# Reshaping a minibinder against formate dehydrogenase

The surface our binder covers is mostly helical, a mix of hydrophobic and polar side chains with short loops alongside. It belongs to a formate dehydrogenase from Salinicola, and the sequence may represent just one domain.

The target: MNDSGHGGPTTPLIKMVNQISANNLHHGDDAQAADLVAAHLKKFWARSMKRQIIDYAGTDGGELSPVSRLAIARLKTMSSTVKDWEETSDAG

The starting design, an 87-residue minibinder: SEGKSIEDFVKEEGELQARTFKSKAAKEYGVSEKTVERGLRKADRNIRRLRREARTIPPSAKAIIKMIQLIRWVFEAAMYEVLLEAQ

Here is the predicted structure of the unmutated complex.
């Protein structure tokens, strides 16, 4: 009622990453699933989307599944170094 | 149908999703034509990448299902970015 369940602008990102995570549970354990999810986010999500989901995970994070939280932690590590911060500009 | 390659499927599904994206962004959310076109171009680059990768994937029902899901997520991410940019 007081915005619980309504969601803000980050809610679609949370739902999407949780869906991607759930889809990867059928193929391996949580660590393997998290690697696949992080690779997906790095490959397909815009920088602003990655920044927002990383920020959410660092502040509240309460609606993220365990695999999603692990994937975002890995994504954050991948984007914190100077040479590895290019998430979508690999040789395409 | 039988004999259809994974690449052909990505092309067809990508075209369907692009039409759905354009209609939804413009009519449901009122996003400007320029912003919609920019989002479509980003999604199209990812779809062309998926088509290229699909050339090496043996056809199977499992591969088709996985590719459909990837295409849908490409367009969902593009829609989110377009809506965020419109704010």
């Amino acid at each position: 009622m007081n915005d619980s369940g309504h969601g803000g602008p980050t809610t679609p990102l949370i739902k999407m990453v949780n869906q991607i995570s759930a889809n990867n549970l059928h193929h391996g354990d949580d660590a393997q699933a998290a690697d696949l999810v992080a690779a997906h986010l790095k490959k397909f999500w815009a920088r602003s989307m990655k920044r927002q989901i990383i920020d959410y995970a660092g502040t509240d994070g309460g609606e993220l599944s365990p695999v999603s939280r692990l994937a975002i932690a890995r994504l954050k590590t991948m984007s914190s170094t100077v040479k590895d911060w290019e998430e979508t500009s690999d040789a395409g | 149908s039988e004999g259809k390659s994974i690449e052909d499927f990505v092309k067809e599904e990508g075209e369907l999703q692009a039409r759905t994206f354009k209609s939804k962004a413009a009519k449901e959310y009122g996003v400007s034509e320029k912003t919609v076109e920019r989002g479509l171009r980003k999604a199209d680059r990812n779809i062309r990448r998926l088509r290229r990768e699909a050339r090496t994937i043996p056809p199977s029902a499992k591969a088709i299902i996985k590719m459909i899901q990837l295409i849908r997520w490409v367009f969902e991410a593009a829609m989110y970015e377009v809506l965020l940019e419109a704010q």

Helices 2 and 3 of the binder face this surface. Each variant carries binder substitutions made on the best design so far, which we call the template. Every structure and every effect on binding here is a model's prediction, and none is measured.

## 1. L50M + V74I + E76Q + E81V

The binder's Leu50 and Val74 rest on the target's Phe44, while Glu76 meets target Met16 and Glu81 meets target Ala46. This variant is predicted to bind far more weakly.

The binder shifts, its Met50 loses Phe44, and its Val81 now meets target Met49. Ile74 and Gln76 keep their partners. Reduced cover on Phe44 may contribute.

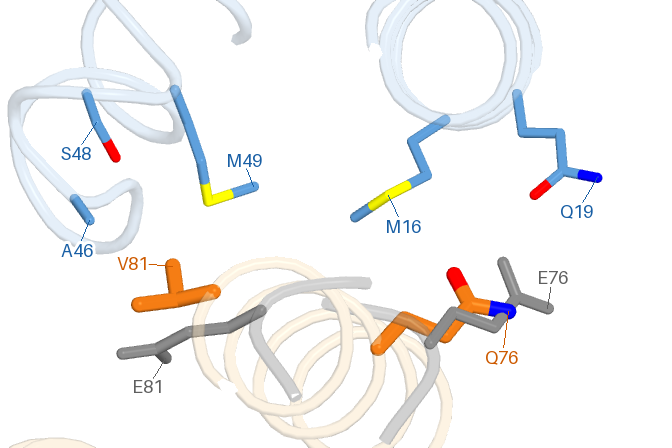
E76Q + E81V near target Met16, Ala46 and Met49, with old side chains gray, new ones orange and target residues blue. In every panel, a dashed line is a polar contact in that particular model; the text follows the consensus of the predictions, so the two can differ.

## 2. K62E + L84V

Both positions lie on helix 3: Lys62 has no lasting partner, and Leu84 grazes the target's Ser48 and Gln52. By the model, binding becomes much less likely.

The binder can no longer be placed reliably. Such sparse starting contacts do not explain so large a loss.

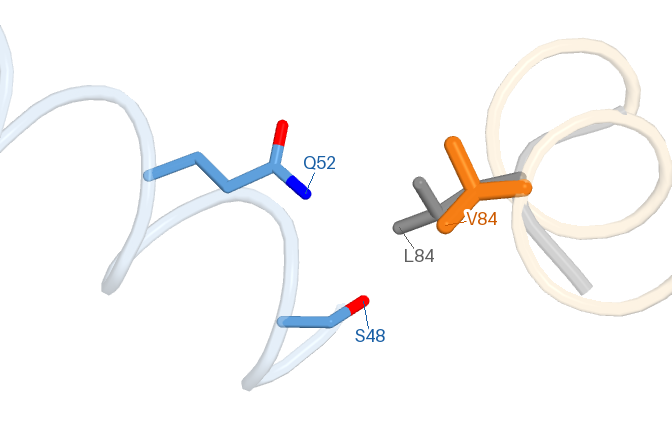
L84V, overlaid on the template's pose, beside target Ser48 and Gln52.

## 3. R49M + E53N + L70Y + Y80L

On helix 2, Arg49 lies against the target's Lys43 and Glu53 forms a salt bridge with it. On helix 3, Leu70 brushes target His40. Tyr80 sits among target Pro9, Pro12, Leu13 and Met49, hydrogen bonding to Gln52 and the Pro9 backbone. The modelled interaction gets much weaker.

The binder's Met49 still meets Lys43 and Tyr70 leans on His40, but Asn53 loses the salt bridge. Leu80 touches target Pro12, Met16 and Met49 without hydrogen bonds. Either polar loss could matter.

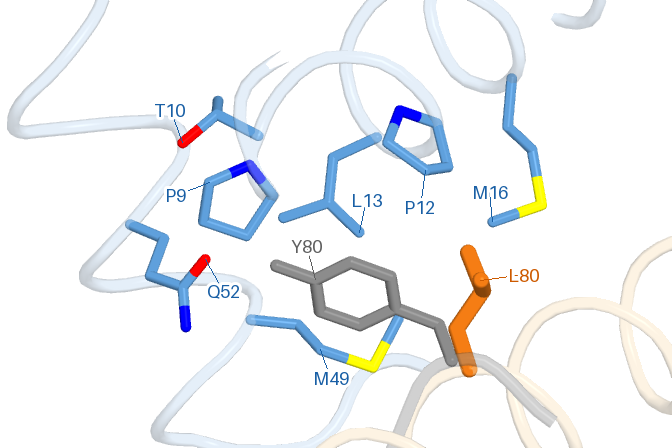
Y80L among target Pro9, Pro12, Leu13, Met16, Met49 and Gln52.

## 4. R49W + W73I + A77I + L84T

The binder's Trp73 spans target Gln19, Ile20, Asn23 and His40, and Ala77 sits against target Met49. Arg49 meets target Lys43, with Leu84 at the rim. The prediction is for far weaker binding.

No trustworthy arrangement emerges. Removing a broad ring while enlarging nearby Ala77 plausibly spoils the fit of helix 3.

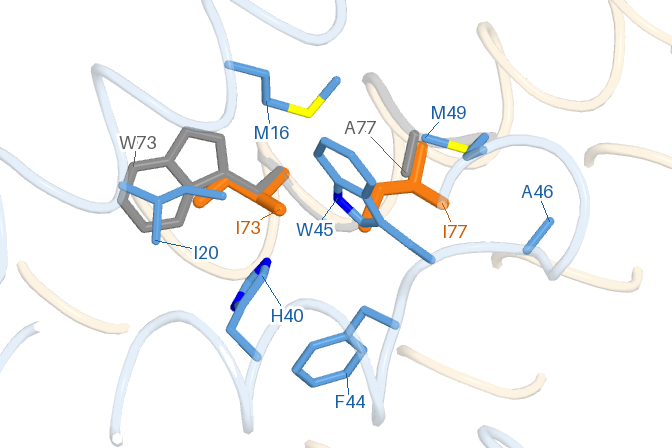
W73I + A77I, overlaid on the template's pose, near target Ile20, His40 and Met49.

## 5. N46L + A77Y

Here the binder's Asn46 lies on target Phe44, and Ala77 on target Met49. The variant is much less likely to bind, by the model.

Its placement is uncertain. A tyrosine may need more room than the alanine site offers, though N46L could also be responsible.

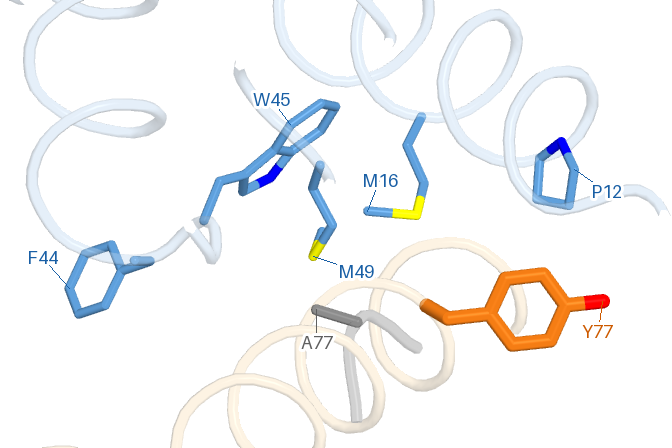
A77Y beside target Met16, Phe44, Trp45 and Met49.

## 6. V74I + Y80L

Val74 touches the target's Phe44, and Tyr80 makes its hydrogen bonds to target Pro9 and Gln52. Predicted binding stays about the same, and we keep the template.

Ile74 retains Phe44, while Leu80 holds target Pro12 and Met49. The tyrosine's hydrogen bonds therefore look dispensable here, which points toward the other substitutions in variant 3.

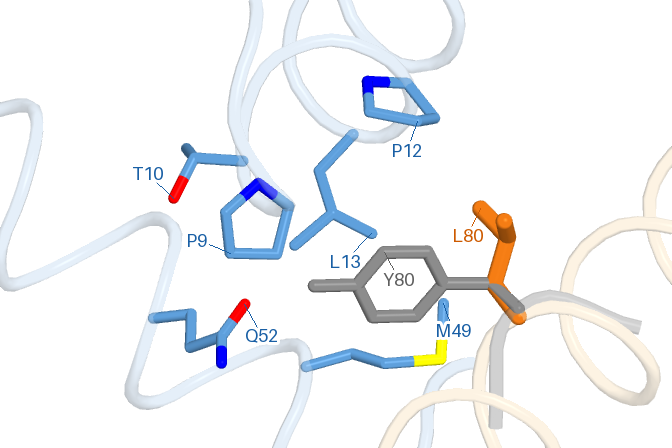
Y80L near target Pro9, Pro12, Leu13, Met49 and Gln52.

## 7. E53L + Y80E

Glu53 pairs with the target's Lys43, and Tyr80 covers the patch around target Pro12 and Met49. The modelled interaction weakens sharply.

The model cannot settle on a complex. Chemistry suggests two costs: leucine cannot form a salt bridge, and glutamate brings charge to a largely hydrophobic patch.

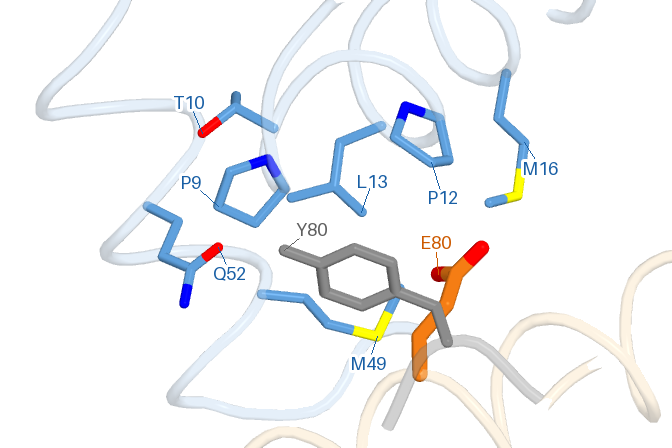
Y80E, overlaid on the template's pose, among target Pro12, Leu13, Met49 and Gln52.

## 8. R49E + E53A + A77Q + E81Q

The binder's Arg49 and Glu53 both engage target Lys43, while Ala77 and Glu81 touch target Met49 and Ala46, respectively. This combination is predicted to bind much more weakly.

There is no dependable structure to inspect. Losing the original salt bridge and crowding position 77 are both candidate causes.

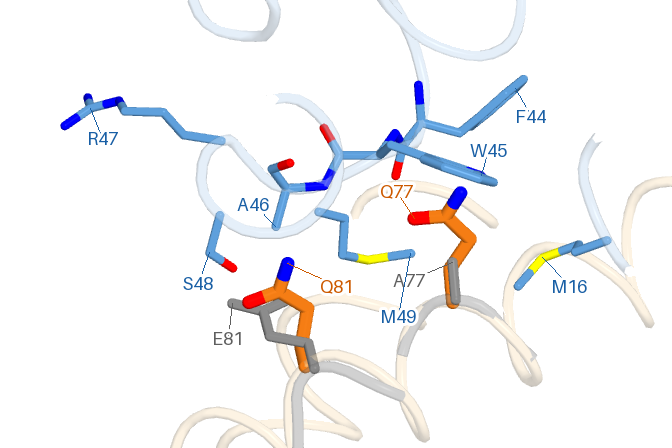
A77Q + E81Q, overlaid on the template's pose, near target Trp45, Ala46 and Met49.

## 9. L50V + W73F

Leu50 rests on the target's Phe44, and Trp73 reaches across target Gln19, Ile20, Asn23 and His40. The modelled interaction gets stronger, and this variant becomes the template.

Val50 and Phe73 keep all those partners. Smaller side chains of similar character may let the helices seat more comfortably, but we cannot divide the credit between them.

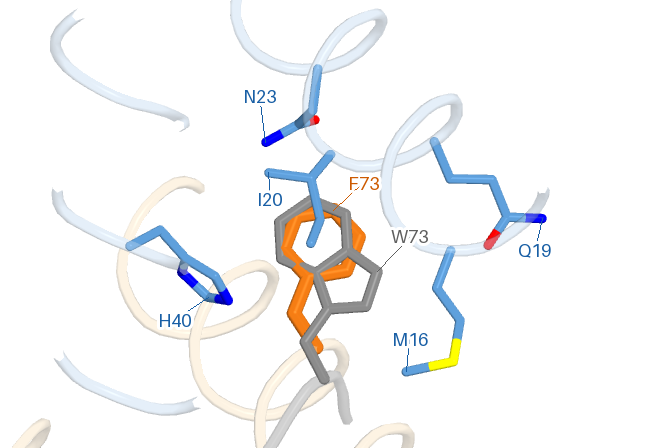
W73F against target Gln19, Ile20, Asn23 and His40.

## 10. R49E + E76S

Arg49 contacts the target's Lys43, while Glu76 now only skims target Met16 and Gln19. Binding is far less likely, by the model.

The binder finds no reliable position. A glutamate near lysine might seem attractive, but arginine's long side chain may supply packing that it cannot. E76S remains a possible cause too.

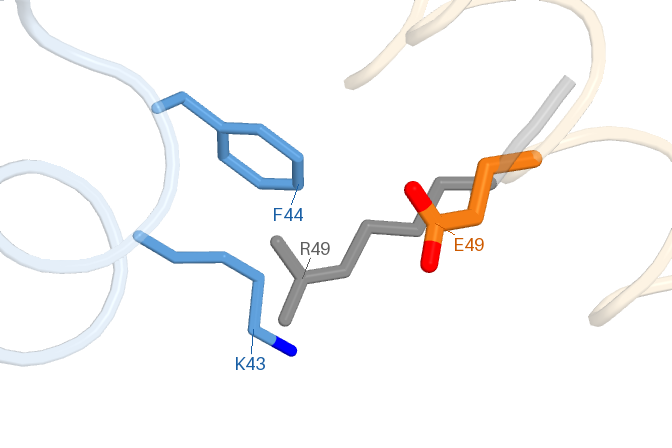
R49E, overlaid on the template's pose, beside target Lys43 and Phe44.

## 11. V50R + F73N + Y80I + E81V

Val50 meets target Phe44, Phe73 covers the site around target Ile20, Tyr80 the one around target Pro12, and Glu81 touches target Ala46. Predicted binding falls steeply.

The complex is left unresolved. Polar replacements at positions 50 and 73, together with the loss of both rings, probably remove too much hydrophobic contact.

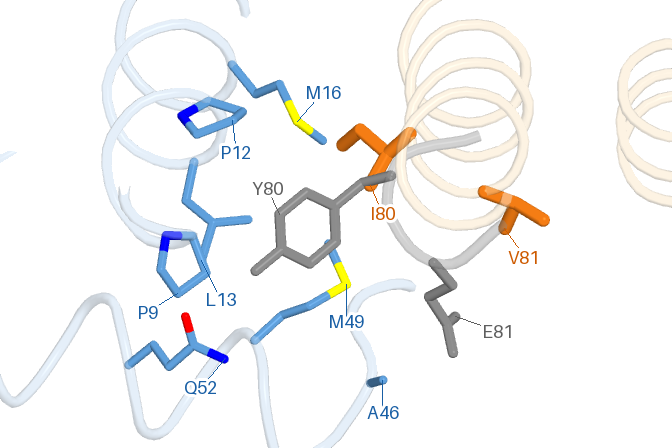
Y80I + E81V, overlaid on the template's pose, near target Pro12, Ala46 and Met49.

## 12. K62R + Q69N + L70D + A78I

Along helix 3, Gln69 lies against the target's Asn23 and Leu70 just reaches target His40. Lys62 and Ala78 have no regular partners. The variant is predicted to bind more tightly, so all four substitutions enter the template.

Asn69 adds a hydrogen bond to Asn23, and Asp70 settles against His40. Arg62 grazes target His27, Ile78 still has no partner, and the unchanged Glu81 gains target Met49. Short polar side chains seem to suit this polar stretch, although no substitution is tested alone.

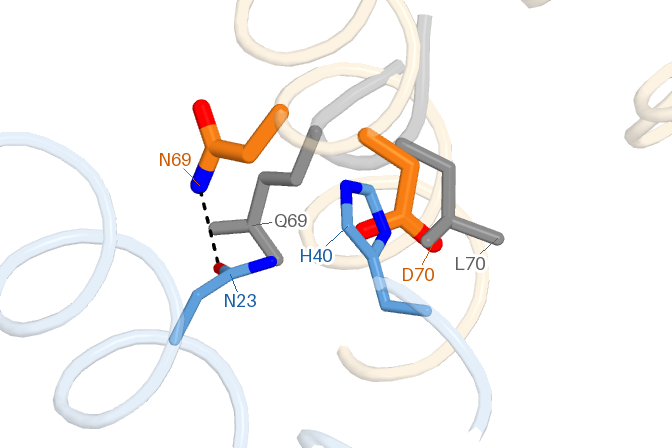
L70D + Q69N beside target Asn23 and His40.

## 13. R49W + K66A

Arg49 lies along the target's Lys43. Lys66 hydrogen bonds to target Asn24 and has a backbone hydrogen bond with target Asn23. The modelled interaction becomes far weaker.

No convincing placement remains. Alanine cannot supply lysine's side-chain hydrogen bonding, and a rigid tryptophan may fit poorly beside Lys43.

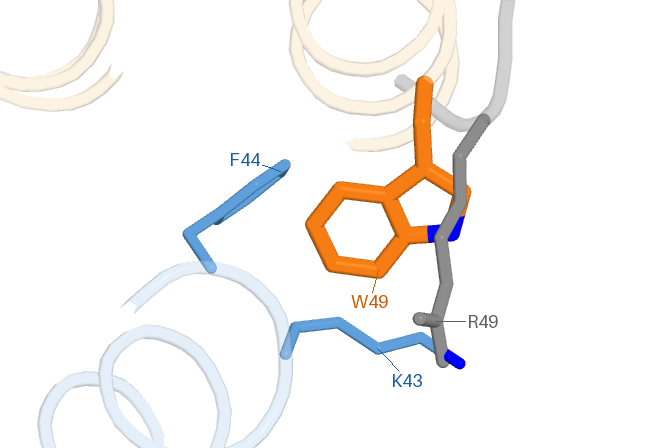
R49W next to target Lys43 and Phe44.

## 14. N46G + R62L + F73R + E76R

The binder's Asn46 touches target Phe44, and Phe73 covers target Ile20 and its neighbours. Arg62 lightly contacts target His27, as Glu76 does target Met16 and Gln19. By the model, this variant is much less likely to bind.

Its position is in doubt. Likely costs include a charge against Ile20 and a glycine that offers Phe44 no side chain.

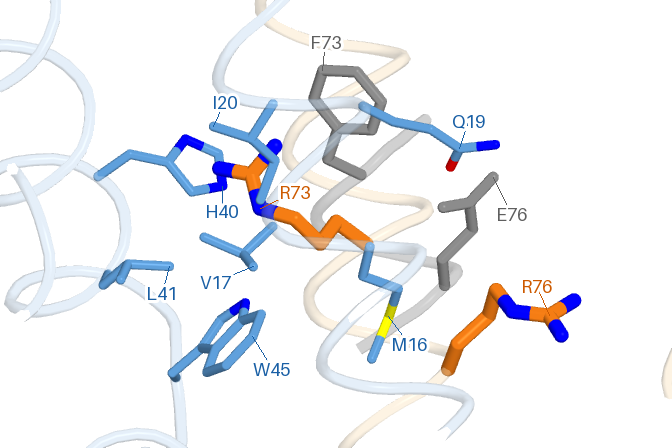
F73R + E76R, overlaid on the template's pose, near target Met16, Gln19, Ile20 and His40.

## 15. R49S + I65K + K66Q + A77M

Arg49 meets target Lys43, Ile65 skims target Asn23, Lys66 bonds to target Asn23 and Asn24, and Ala77 faces target Met49. Much weaker binding is predicted.

The model cannot locate the binder with any certainty. Once again a large loss accompanies replacing Arg49 and enlarging Ala77, without isolating either.

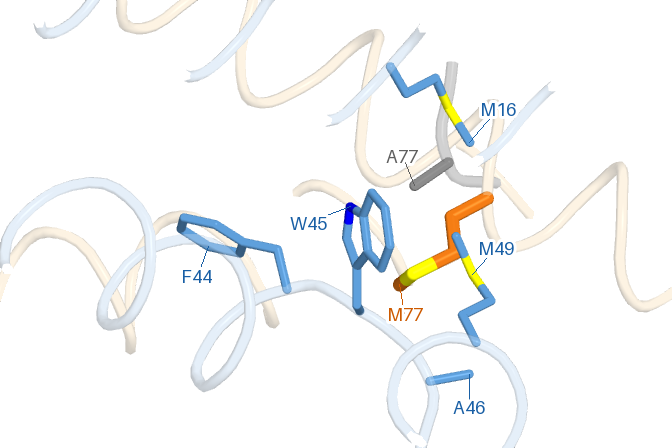
A77M, overlaid on the template's pose, near target Met16, Trp45 and Met49.

## 16. K66Y + D70M + V74A + A77L

These positions run along helix 3, facing the target's Asn23 and Asn24, His40, Phe44 and Met49, in that order. The modelled interaction is greatly weakened.

The arrangement is unreliable, so we can only infer why. The polar stretch receives more hydrophobic partners, Phe44 may lose cover, and Leu77 may crowd the interface.

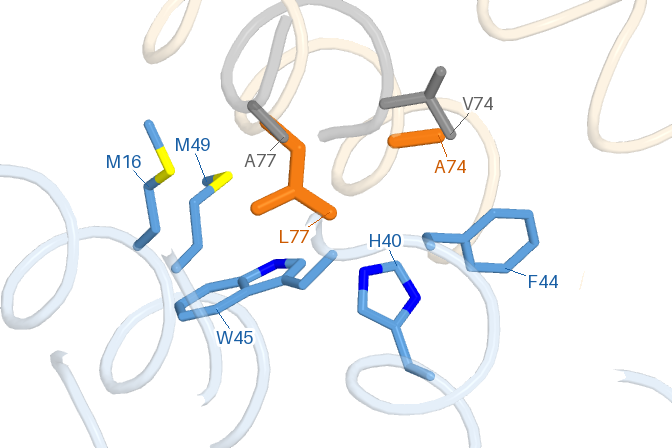
A77L + V74A near target His40, Phe44 and Met49.

## 17. K24R + N46K

The binder's Lys24, on helix 1, has no consistent target contact, and its Asn46 rests on target Phe44. This pair is predicted to bind more weakly.

Arg24 likewise has no partner. Lys46 keeps Phe44 and adds a hydrogen bond to its backbone, so the contacts do not explain the decline. An extra hydrogen bond is no guarantee of a gain.

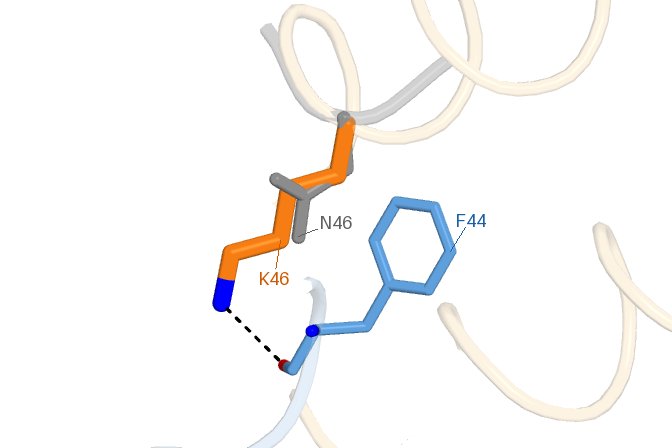
N46K beside target Phe44.

## 18. I65V + V74I

Ile65 brushes the target's Asn23, and Val74 lies on target Phe44. The modelled interaction is essentially unchanged, and the template stays.

Both new residues keep the same contacts. As in variant 6, position 74 appears to accept an extra methyl group without benefiting.

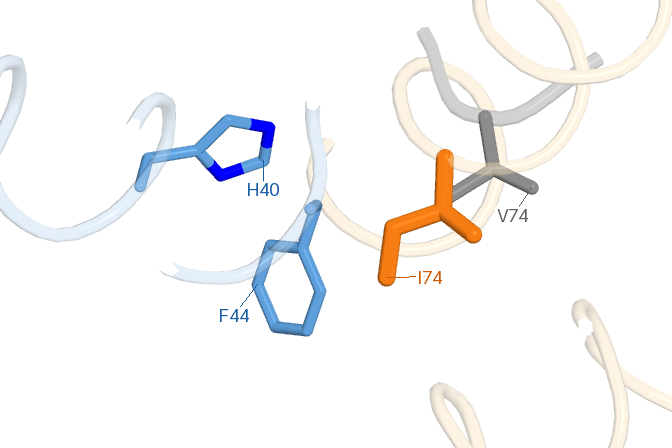
V74I near target His40 and Phe44.

## 19. D70Q + F73L + E76N + E81N

Asp70 meets target His40, and Phe73 spans target Gln19, Ile20, Asn23 and His40. Glu76 skims target Met16 and Gln19, while Glu81 touches target Ala46 and Met49. The model makes binding far less likely.

The binder moves. Leu73 keeps only Ile20 and Asn23, the other new residues make glancing contacts, and Tyr80 loses its hydrogen bond to target Gln52. Leucine may cover this broad site less well than a ring.

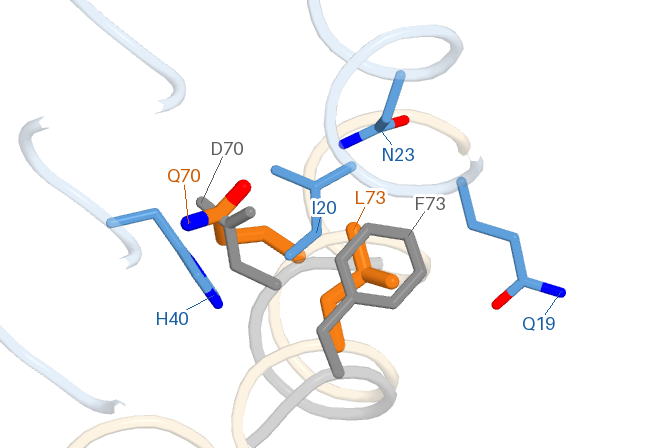
F73L + D70Q near target Gln19, Ile20, Asn23 and His40.

## What this target wants

The best design is variant 12, carrying L50V + K62R + Q69N + L70D + W73F + A78I. It is predicted to bind far more tightly than the starting design, with a confidently modelled interface.

Its sequence: SEGKSIEDFVKEEGELQARTFKSKAAKEYGVSEKTVERGLRKADRNIRRVRREARTIPPSARAIIKMINDIRFVFEAIMYEVLLEAQ

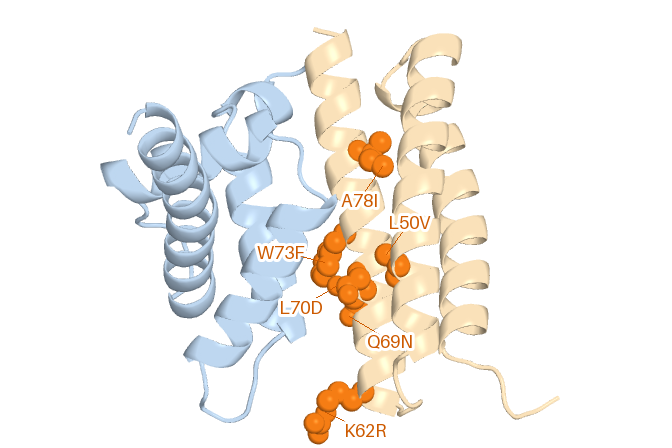
The final complex, with the target pale blue, the binder pale orange and side chains that differ from the start as orange spheres.

Because substitutions always came in groups, preferences at single positions are inferences. On helix 3, the predictions favor an aromatic ring at position 73, preferably phenylalanine, across target Gln19, Ile20, Asn23 and His40. They favor a small alanine at 77 against target Met49, and tyrosine or leucine at 80 by target Pro12, with Glu81 kept beside target Ala46.

Around the target's Phe44, they favor compact side chains: the binder's Asn46, Val50, and valine or isoleucine at 74. The polar contacts call for binder Lys66, Asn69 and Asp70 facing target Asn23, Asn24 and His40, and for binder Arg49 and Glu53 at target Lys43.

The changes to avoid are those that repeatedly accompany large predicted losses: enlarging the binder's Ala77, removing its ring at 73, and replacing its Arg49, Glu53 or Lys66.